Nanobody design against a Gag P30 domain protein

The target was the core shell protein Gag P30 domain-containing protein of Chiloscyllium punctatum, and the sequence used may be a single domain of it. The site was a largely helical surface next to the loop at the start of the chain, with exposed hydrophobic side chains among polar and charged ones.

Target sequence: MVILGIKEAAPRSQNFVKSFEVRQEKDETPSAFLKRLKEATRKYSGMDPDNPLAEGLLKVQFVTKSWPDIQKKLQKLDGWSERQMEELLREAQKVYVKRED

Starting nanobody (VHH, 121 residues): QVQLQESGGGLVQAGGSLRLSCAASGTLSSINIMGWYRQAPGKEREFVAAIFNLGVRTYADSVKGRFTISRDNAKNTVYLQMNSLKPEDTAVYYCAVLDIDLRRNSAGIYWGQGTQVTVSS

Predicted complex (target, then binder):
């Protein structure tokens, strides 16, 4: 099957699962974490991070694989699944910077 | 092990609406994505929309604002509400499920047999 602009969404199963092993490190900024998630998605699934399915995957991974304090904040946001990634990143950054009080 | 049954296709005039349904039988893992692809004659299968069991929704640019995807997790059923249909939307629509089992370190994709949507001008 020739892939037309949107890469096949069914990556090789074991490789694709490896992208879900990426977790935010304690001192890693939310922006750096998102960058690593995008790199892992490209590496393990073959999808361009700008692909609509990859964007949805990144949002789920960002919310569920962030460091526990950030994860708790994001999951408590009403309708987080419908919020833009930019907003989720801003909320994560608020938690991150407050750690250094 | 997952079986998919689509319904709701048919013939409709441009500007009209259709609602597709797809029920998944069997057990889905804690991370799963249900969605729709379509294939017009002589063209490659293309992504339309997907929804994660956690509620994240994504759409192809060509259908944003016109199509809405939703799911009923209790019934393992995904729906595609298609409004403002155009002749270019004419295709066979396939339900797809991507099931990600982190405990077994595996993922699988399952396809329905497809339902025809025809939009007449």
């Amino acid at each position: 099957m020739v892939i037309l602009g949107i890469k096949e969404a069914a990556p090789r199963s074991q490789n694709f699962v490896k992208s879900f092993e990426v977790r935010q490190e304690k001192d890693e900024t939310p922006s750096a974490f998102l960058k690593r998630l995008k790199e892992a998605t490209r590496k393990y699934s073959g999808m361009d991070p700008d692909n609509p399915l990859a964007e949805g995957l990144l949002k789920v991974q960002f919310v569920t694989k962030s460091w526990p304090d950030i994860q708790k904040k994001l999951q408590k946001l009403d309708g987080w699944s419908e919020r833009q990634m930019e907003e989720l990143l801003r909320e994560a950054q608020k938690v991150y910077v407050k750690r250094e009080d | 092990q997952v079986q998919l049954q689509e319904s709701g296709g048919g013939l409709v005039q441009a500007g009209g609406s259709l609602r597709l349904s797809c029920a998944a039988s069997g057990t889905l893992s804690s991370i799963n994505i249900m969605g729709w692809y379509r294939q017009a004659p002589g063209k490659e299968r293309e992504f339309v929309a997907a929804i994660f069991n956690l509620g994240v929704r994504t759409y192809a640019d060509s259908v944003k604002g016109r199509f809405t995807i939703s799911r009923d997790n209790a019934k393992n059923t995904v729906y595609l509400q298609m409004n403002s249909l155009k002749p270019e939307d004419t295709a066979v629509y396939y339900c797809a499920v991507l099931d990600i089992d982190l405990r077994r370190n595996s993922a699988g994709i399952y396809w329905g047999q497809g339902t025809q949507v025809t939009v007449s001008s």

Residues were numbered sequentially along each chain, without an antibody numbering scheme. Every structure and binding effect described here was predicted by computation, and none was measured.

In the starting model, the binder's CDR2 lay along a target helix, with Phe52 against the target's Leu53, Gly56, Leu57 and Val60, and it also reached the target's Trp80, Ser81 and Glu82. The binder's Ile31, in CDR1, and Leu98, Ile100 and Leu102, in CDR3, together covered the target's Phe16 and Phe20. Each step edited the running best and was compared with it.

Step 1 combined R57Y and Y59F in CDR2 with I109T in CDR3. The predicted effect was neutral, and the starting design stayed in place. Arg57 had formed a salt bridge with the target's Glu82, which the tyrosine merely rested against. Phe59 grazed the target's Pro52 as Tyr59 had, and Thr109 gave up the isoleucine's contact with the target's Ala10. Contact with the target's Leu53 passed from the binder's Phe52 to its framework residue Phe47. Neither the salt bridge nor the Ala10 contact looked essential, although gains and losses could have cancelled.

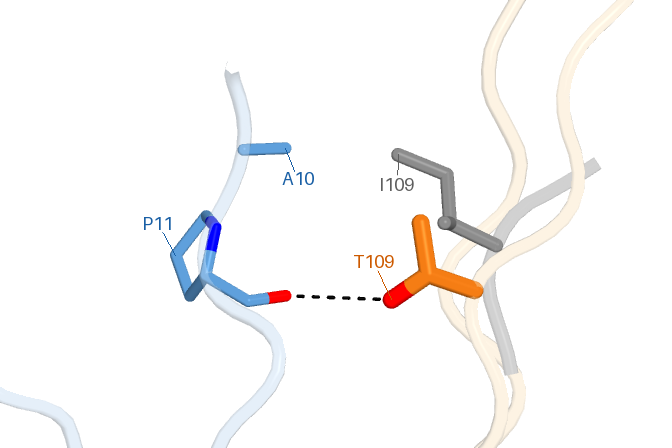
I109T near the target's Ala10 and Pro11, with the old side chain in gray, the new one in orange and target residues in blue. Only one of the repeated predictions is pictured each time, with dashes for its possible hydrogen bonds; the text counts only contacts that most of the models share.

Step 2, F52V in CDR2, had a negative predicted effect and was dropped. The phenylalanine had spread across the target's Leu53, Gly56, Leu57 and Val60, whereas the valine variant could not be placed reliably on the target. A glycine leaves a shallow hollow on a helix face that suits a flat ring. Valine is also hydrophobic, but was probably too short to cover this patch.

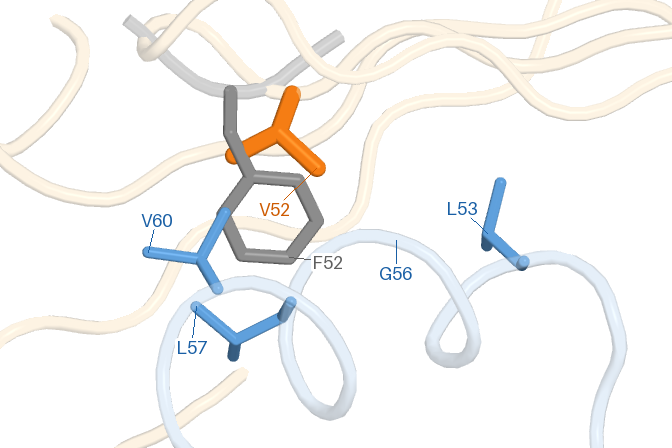
F52V with the target's Leu53, Gly56, Leu57 and Val60.

Step 3 made S106R in CDR3. The prediction was essentially unchanged, so the serine stayed. Both side chains only brushed the target's Val17, and the arginine found no partner for its charge. The position seemed to have room for a long side chain without rewarding it.

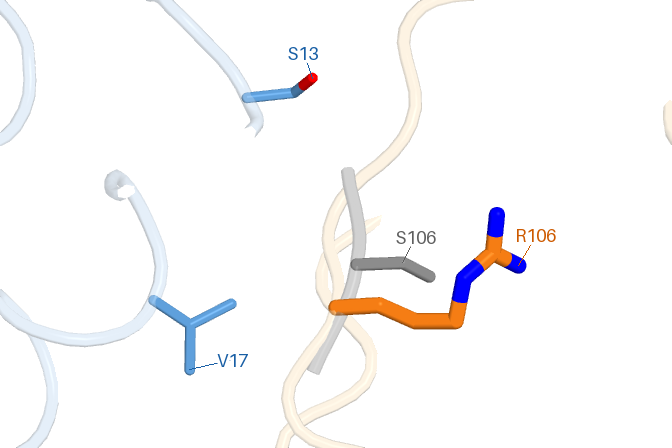
S106R beside the target's Ser13 and Val17.

Step 4 changed the neighboring CDR3 residue with N105S. The predicted effect was positive, and this design became the running best. Asn105 had lightly touched the target's Gln14 and Val17, and the serine did the same while also coming near the target's Glu21. A smaller residue may have let the loop settle more easily against the helix, but such faint contacts did not really explain the gain.

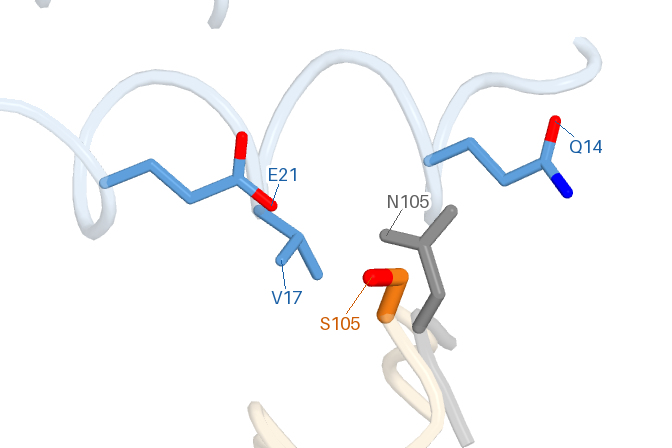
N105S with the target's Gln14, Val17 and Glu21.

For step 5, I31L in CDR1, the predicted effect was negligible, and Ile31 was retained. Leucine sat against the target's Phe20 just as isoleucine had, so either aliphatic shape appeared to suit that ring. Elsewhere, the binder's Ser105 gained a hydrogen bond to the target's Glu21, with no net benefit.

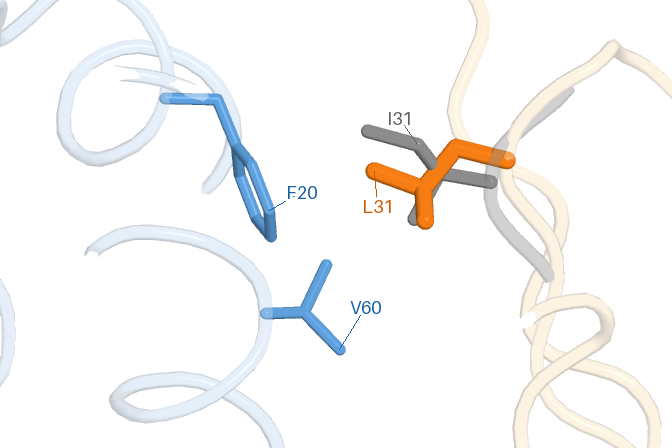
I31L near the target's Phe20 and Val60.

Step 6 brought together I31Y in CDR1, G55S in CDR2 and S105H in CDR3. Their predicted effect was strongly negative, and all were discarded. Beforehand, Ile31 had leaned on the target's Phe20, Gly55 had skimmed its Ser81, and Ser105 had lain close to its Gln14, Val17 and Glu21. The variant had no trustworthy docked arrangement. The new rings could have crowded the interface, or the loss of glycine could have strained CDR2, but no single edit could be blamed.

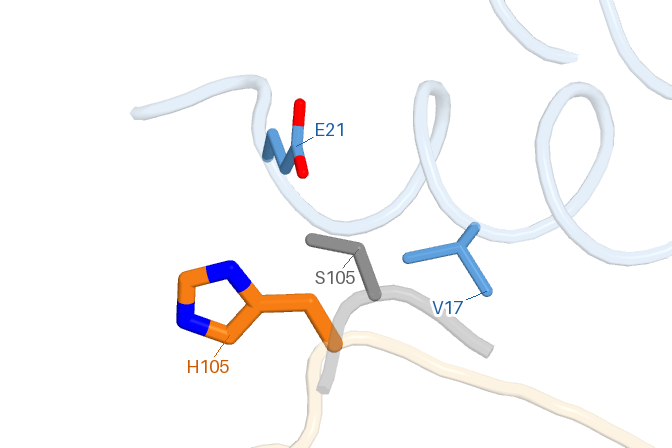
S105H, laid onto the earlier design's pose, with the target's Val17 and Glu21.

Step 7 was S106T in CDR3, which left the prediction about where it was and was not kept. Threonine preserved the hydroxyl and added a methyl group, yet its contact with the target's Val17 remained as marginal as the serine's. Together with the arginine result, this suggested that little depended on the side chain here.

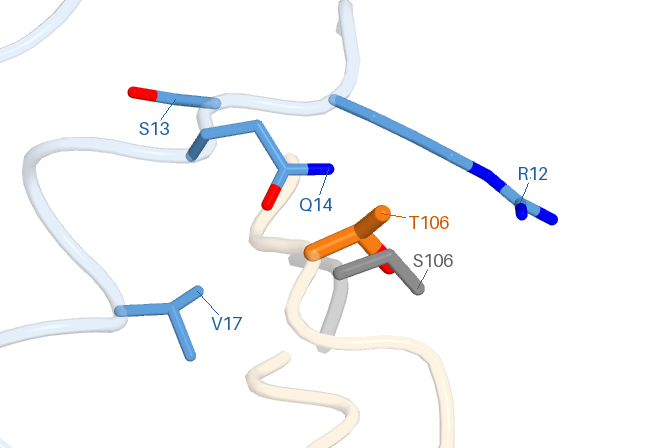
S106T among the target's Arg12, Ser13, Gln14 and Val17.

Step 8 joined T58S in CDR2 with S105P and I109S in CDR3. The predicted effect came out positive, and all three edits entered the running best. Ser58 kept the threonine's contact with the target's Pro52 and added a hydrogen bond to that residue's backbone. Pro105 settled onto the target's Val17, which the serine had only skimmed. Ile109 had no consistent partner by this stage, and Ser109 came within light reach of the target's Ile3, Ile6 and Lys7.

Other contacts appeared too. The binder's framework Tyr37 met the target's Leu4, while the binder's Asp99 formed a salt bridge, and its Ser106 a backbone hydrogen bond, with the target's Arg12. Proline restricts a backbone and offers a nonpolar ring, so it may have steadied CDR3 against the valine, but the gain could be credited only to the set.

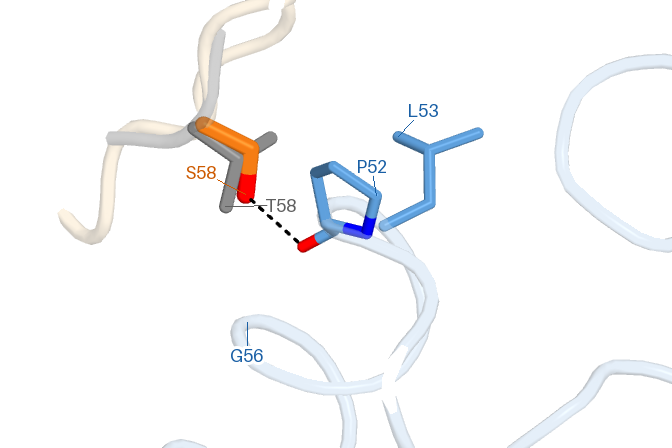
T58S with the target's Pro52, Leu53 and Gly56.

Step 9, A107T in CDR3, made no appreciable predicted difference, and the alanine stayed. Ala107 had touched the target's Phe16 and shared a backbone-to-backbone hydrogen bond with its Ser13. Threonine reached both Phe16 and Val17 on the target but lacked that bond, while the binder's Ala96 picked up the target's Ile3. The added nonpolar contact may simply have offset the lost bond.

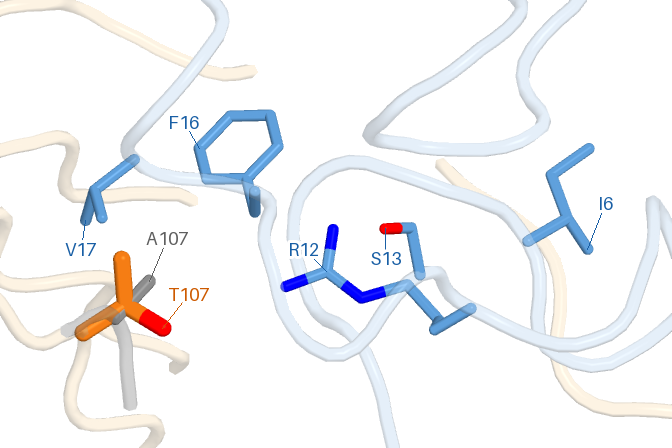
A107T with the target's Arg12, Ser13, Phe16 and Val17.

Step 10 introduced L98Y in CDR3. Here the predicted effect was negative, so Leu98 was kept. The leucine had nestled against the target's Leu4 and Phe16. Tyrosine held on to Phe16 but traded Leu4 for the target's Pro11, and the binder shifted. Its Tyr37 left the target's Leu4, its Pro105 left Val17, and its Asp99 lost the salt bridge to Arg12. The longer, rigid side chain probably could not fit without displacing its neighbors.

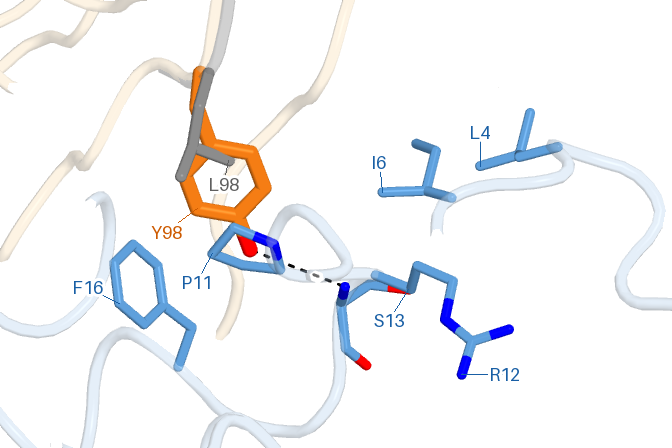
L98Y with the target's Leu4, Pro11, Arg12 and Phe16.

In step 11, R57K in CDR2 had a neutral predicted effect and was not adopted. Lysine kept the positive charge but only just reached the target's Glu82, where arginine had made a salt bridge. As in step 1, losing that pair cost little, perhaps because water competes well for charges at the edge of an interface.

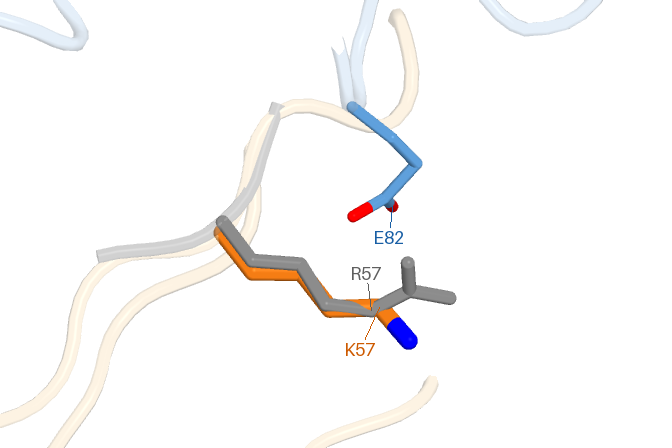
R57K and the target's Glu82.

Step 12 tried S58H in CDR2. The predicted effect was negative by a wide margin, and the edit was rejected. Ser58 had sat against the target's Pro52 and hydrogen bonded to its backbone, but with histidine the complex could not be modelled with confidence. Since threonine and serine had both fitted, the likely problem was a ring too bulky for this close approach to the helix.

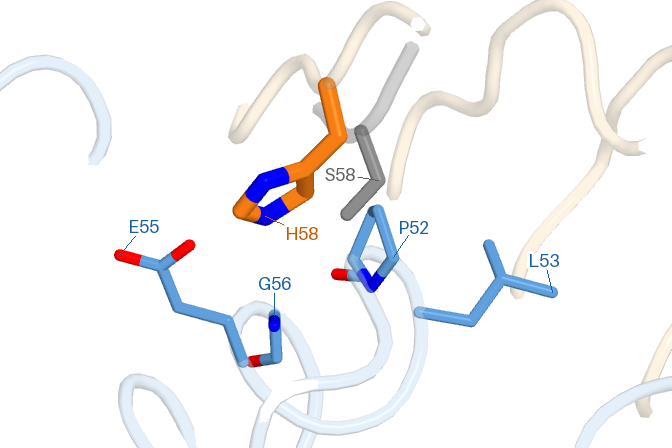
S58H with the target's Pro52, Leu53, Glu55 and Gly56.

Step 13 made F52Y and S58E in CDR2 along with S109H in CDR3. A large negative predicted effect followed, and none was carried forward. Phe52 had covered the target's Gly56, Leu57 and Val60, Ser58 had bonded to the backbone of its Pro52, and Ser109 had lain loosely by its Ile3, Ile6 and Lys7. No dependable pose emerged for the variant. A hydroxyl on a nonpolar patch, or a glutamate near the target's Glu55, might have been unfavorable, though the edits were not separated.

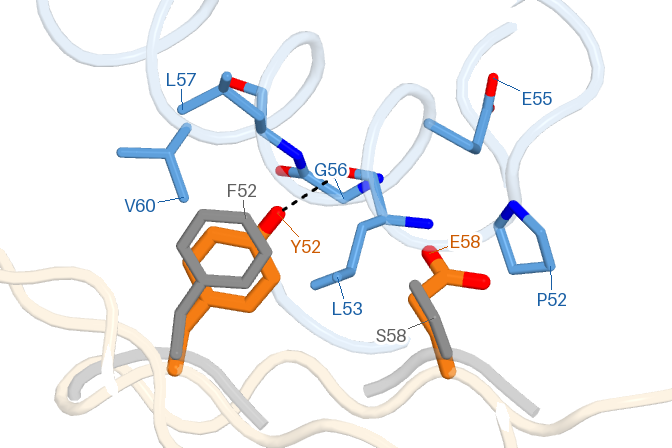
F52Y and S58E with the target's Pro52, Glu55, Gly56, Leu57 and Val60.

Step 14, I33L in CDR1, gave a positive predicted effect and became the running best. Isoleucine had grazed the target's Leu4, whereas leucine grazed its Leu53. Moving the branch point farther from the backbone may have improved the fit among these nonpolar neighbors, but the contacts were too light to establish a cause.

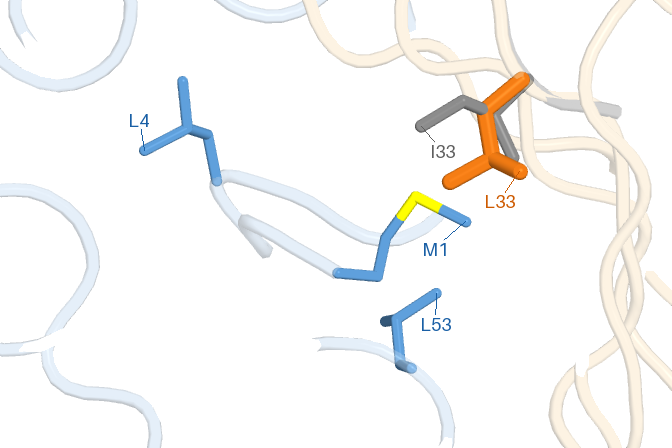
I33L with the target's Met1, Leu4 and Leu53.

With F52H in CDR2 at step 15, the predicted effect was negative, and the phenylalanine remained. Of the target's Gly56, Leu57 and Val60, histidine stayed in contact only with Val60. The binder's Leu33 gained the target's Leu57, while its Tyr37 lost the target's Ile3. Valine had supplied hydrophobicity without a ring, and histidine supplied a smaller, polar ring. Both fell short, suggesting that the patch needed breadth and nonpolar character together.

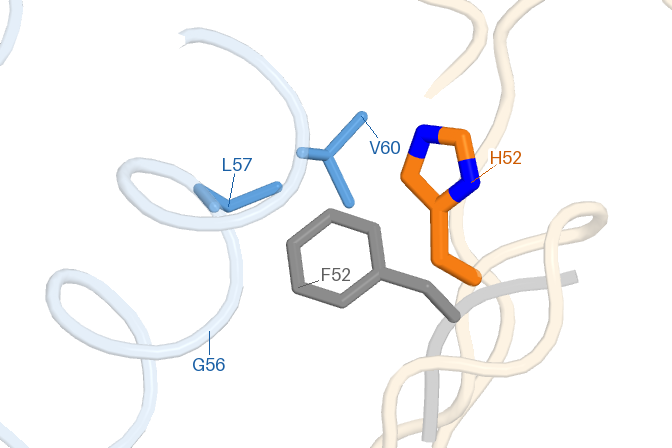
F52H with the target's Gly56, Leu57 and Val60.

Step 16 was L33R in CDR1. Its predicted effect was sharply negative, so the leucine stayed. Leu33 had lightly met the target's Leu53, but arginine found no lasting partner and the binder moved. The binder's Phe52 gained the target's Leu53, its Ser58 bonded to the backbone of the target's Gly56, and its Arg103 reached Phe16. Against that, the binder's Ile31 came off the target's Phe20, Leu98 came off Phe16, and Asp99 parted from Arg12. A long, charged side chain was probably hard to accommodate in these hydrophobic surroundings, even at a position with so little direct contact.

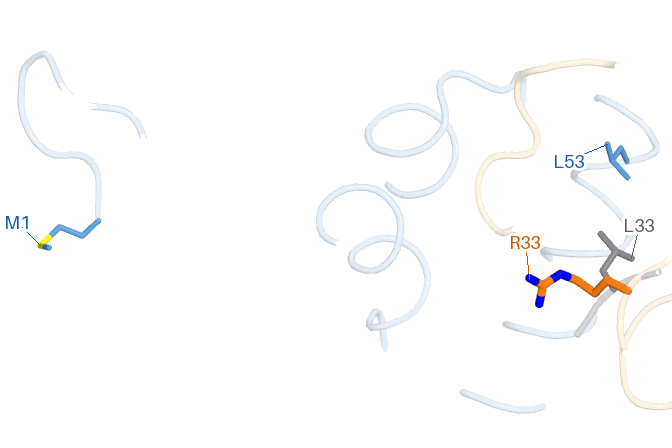
L33R with the target's Met1 and Leu53.

Step 17 combined L33T in CDR1, V56L in CDR2 and G108Y in CDR3. The predicted effect was heavily negative, and the running best was unchanged. The binder's Val56 had been tucked among the target's Gly56, Lys59, Val60, Trp80 and Ser81, while Leu33 had brushed the target's Leu53 and Gly108 its Arg12. The variant yielded no credible placement. Leucine may have overfilled the valine's niche, but the more polar threonine or the bulky tyrosine could equally have been responsible.

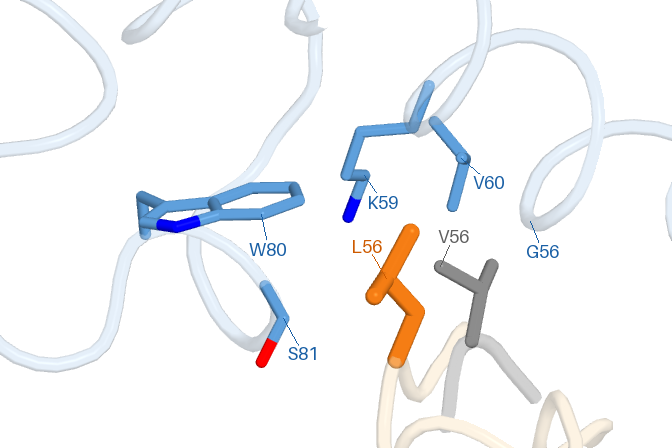
V56L among the target's Gly56, Lys59, Val60, Trp80 and Ser81.

The best design overall came from step 14 and differed from the start by I33L, T58S, N105P and I109S. Its predicted binding was far better than the starting design's, and its modelled interface was moderately confident.

Final sequence: QVQLQESGGGLVQAGGSLRLSCAASGTLSSINLMGWYRQAPGKEREFVAAIFNLGVRSYADSVKGRFTISRDNAKNTVYLQMNSLKPEDTAVYYCAVLDIDLRRPSAGSYWGQGTQVTVSS

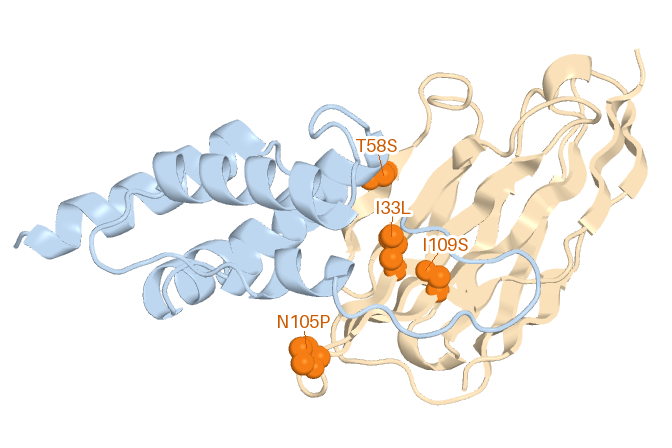
The whole final complex, with the target in pale blue, the binder in pale orange and the side chains that differ from the start as orange spheres.

For this target, the predictions favored closely fitted nonpolar side chains over its hydrophobic patches. On one, the binder's Phe52 covered the target's Gly56, Leu57 and Val60, with the binder's Val56 and Leu54 extending to the target's Trp80. On another, the binder's aliphatic Ile31, Leu98, Ile100 and Leu102 covered the target's Phe16 and Phe20, with Pro105 on the nearby Val17. Leucine was preferred at binder position 33, and a small hydroxyl side chain suited position 58, by the backbone of the target's Pro52.

In the final model, the binder's Asp99, Ser106 and Tyr110 made polar contacts with the target's Arg12, although the binder's Arg104 brought a like charge close to it. The binder's Ala107 and Ser109 bonded to the backbone of the target's Ser13 and Val2 respectively, and framework Tyr37 and Trp111 lay against the target's first few residues. Many of these contacts were never tested individually.

Binder positions 57 and 106 tolerated the changes tried without any predicted gain. The predictions disfavored a smaller or more polar replacement for the binder's Phe52, a bulky ring at position 58 or 98, and arginine at position 33.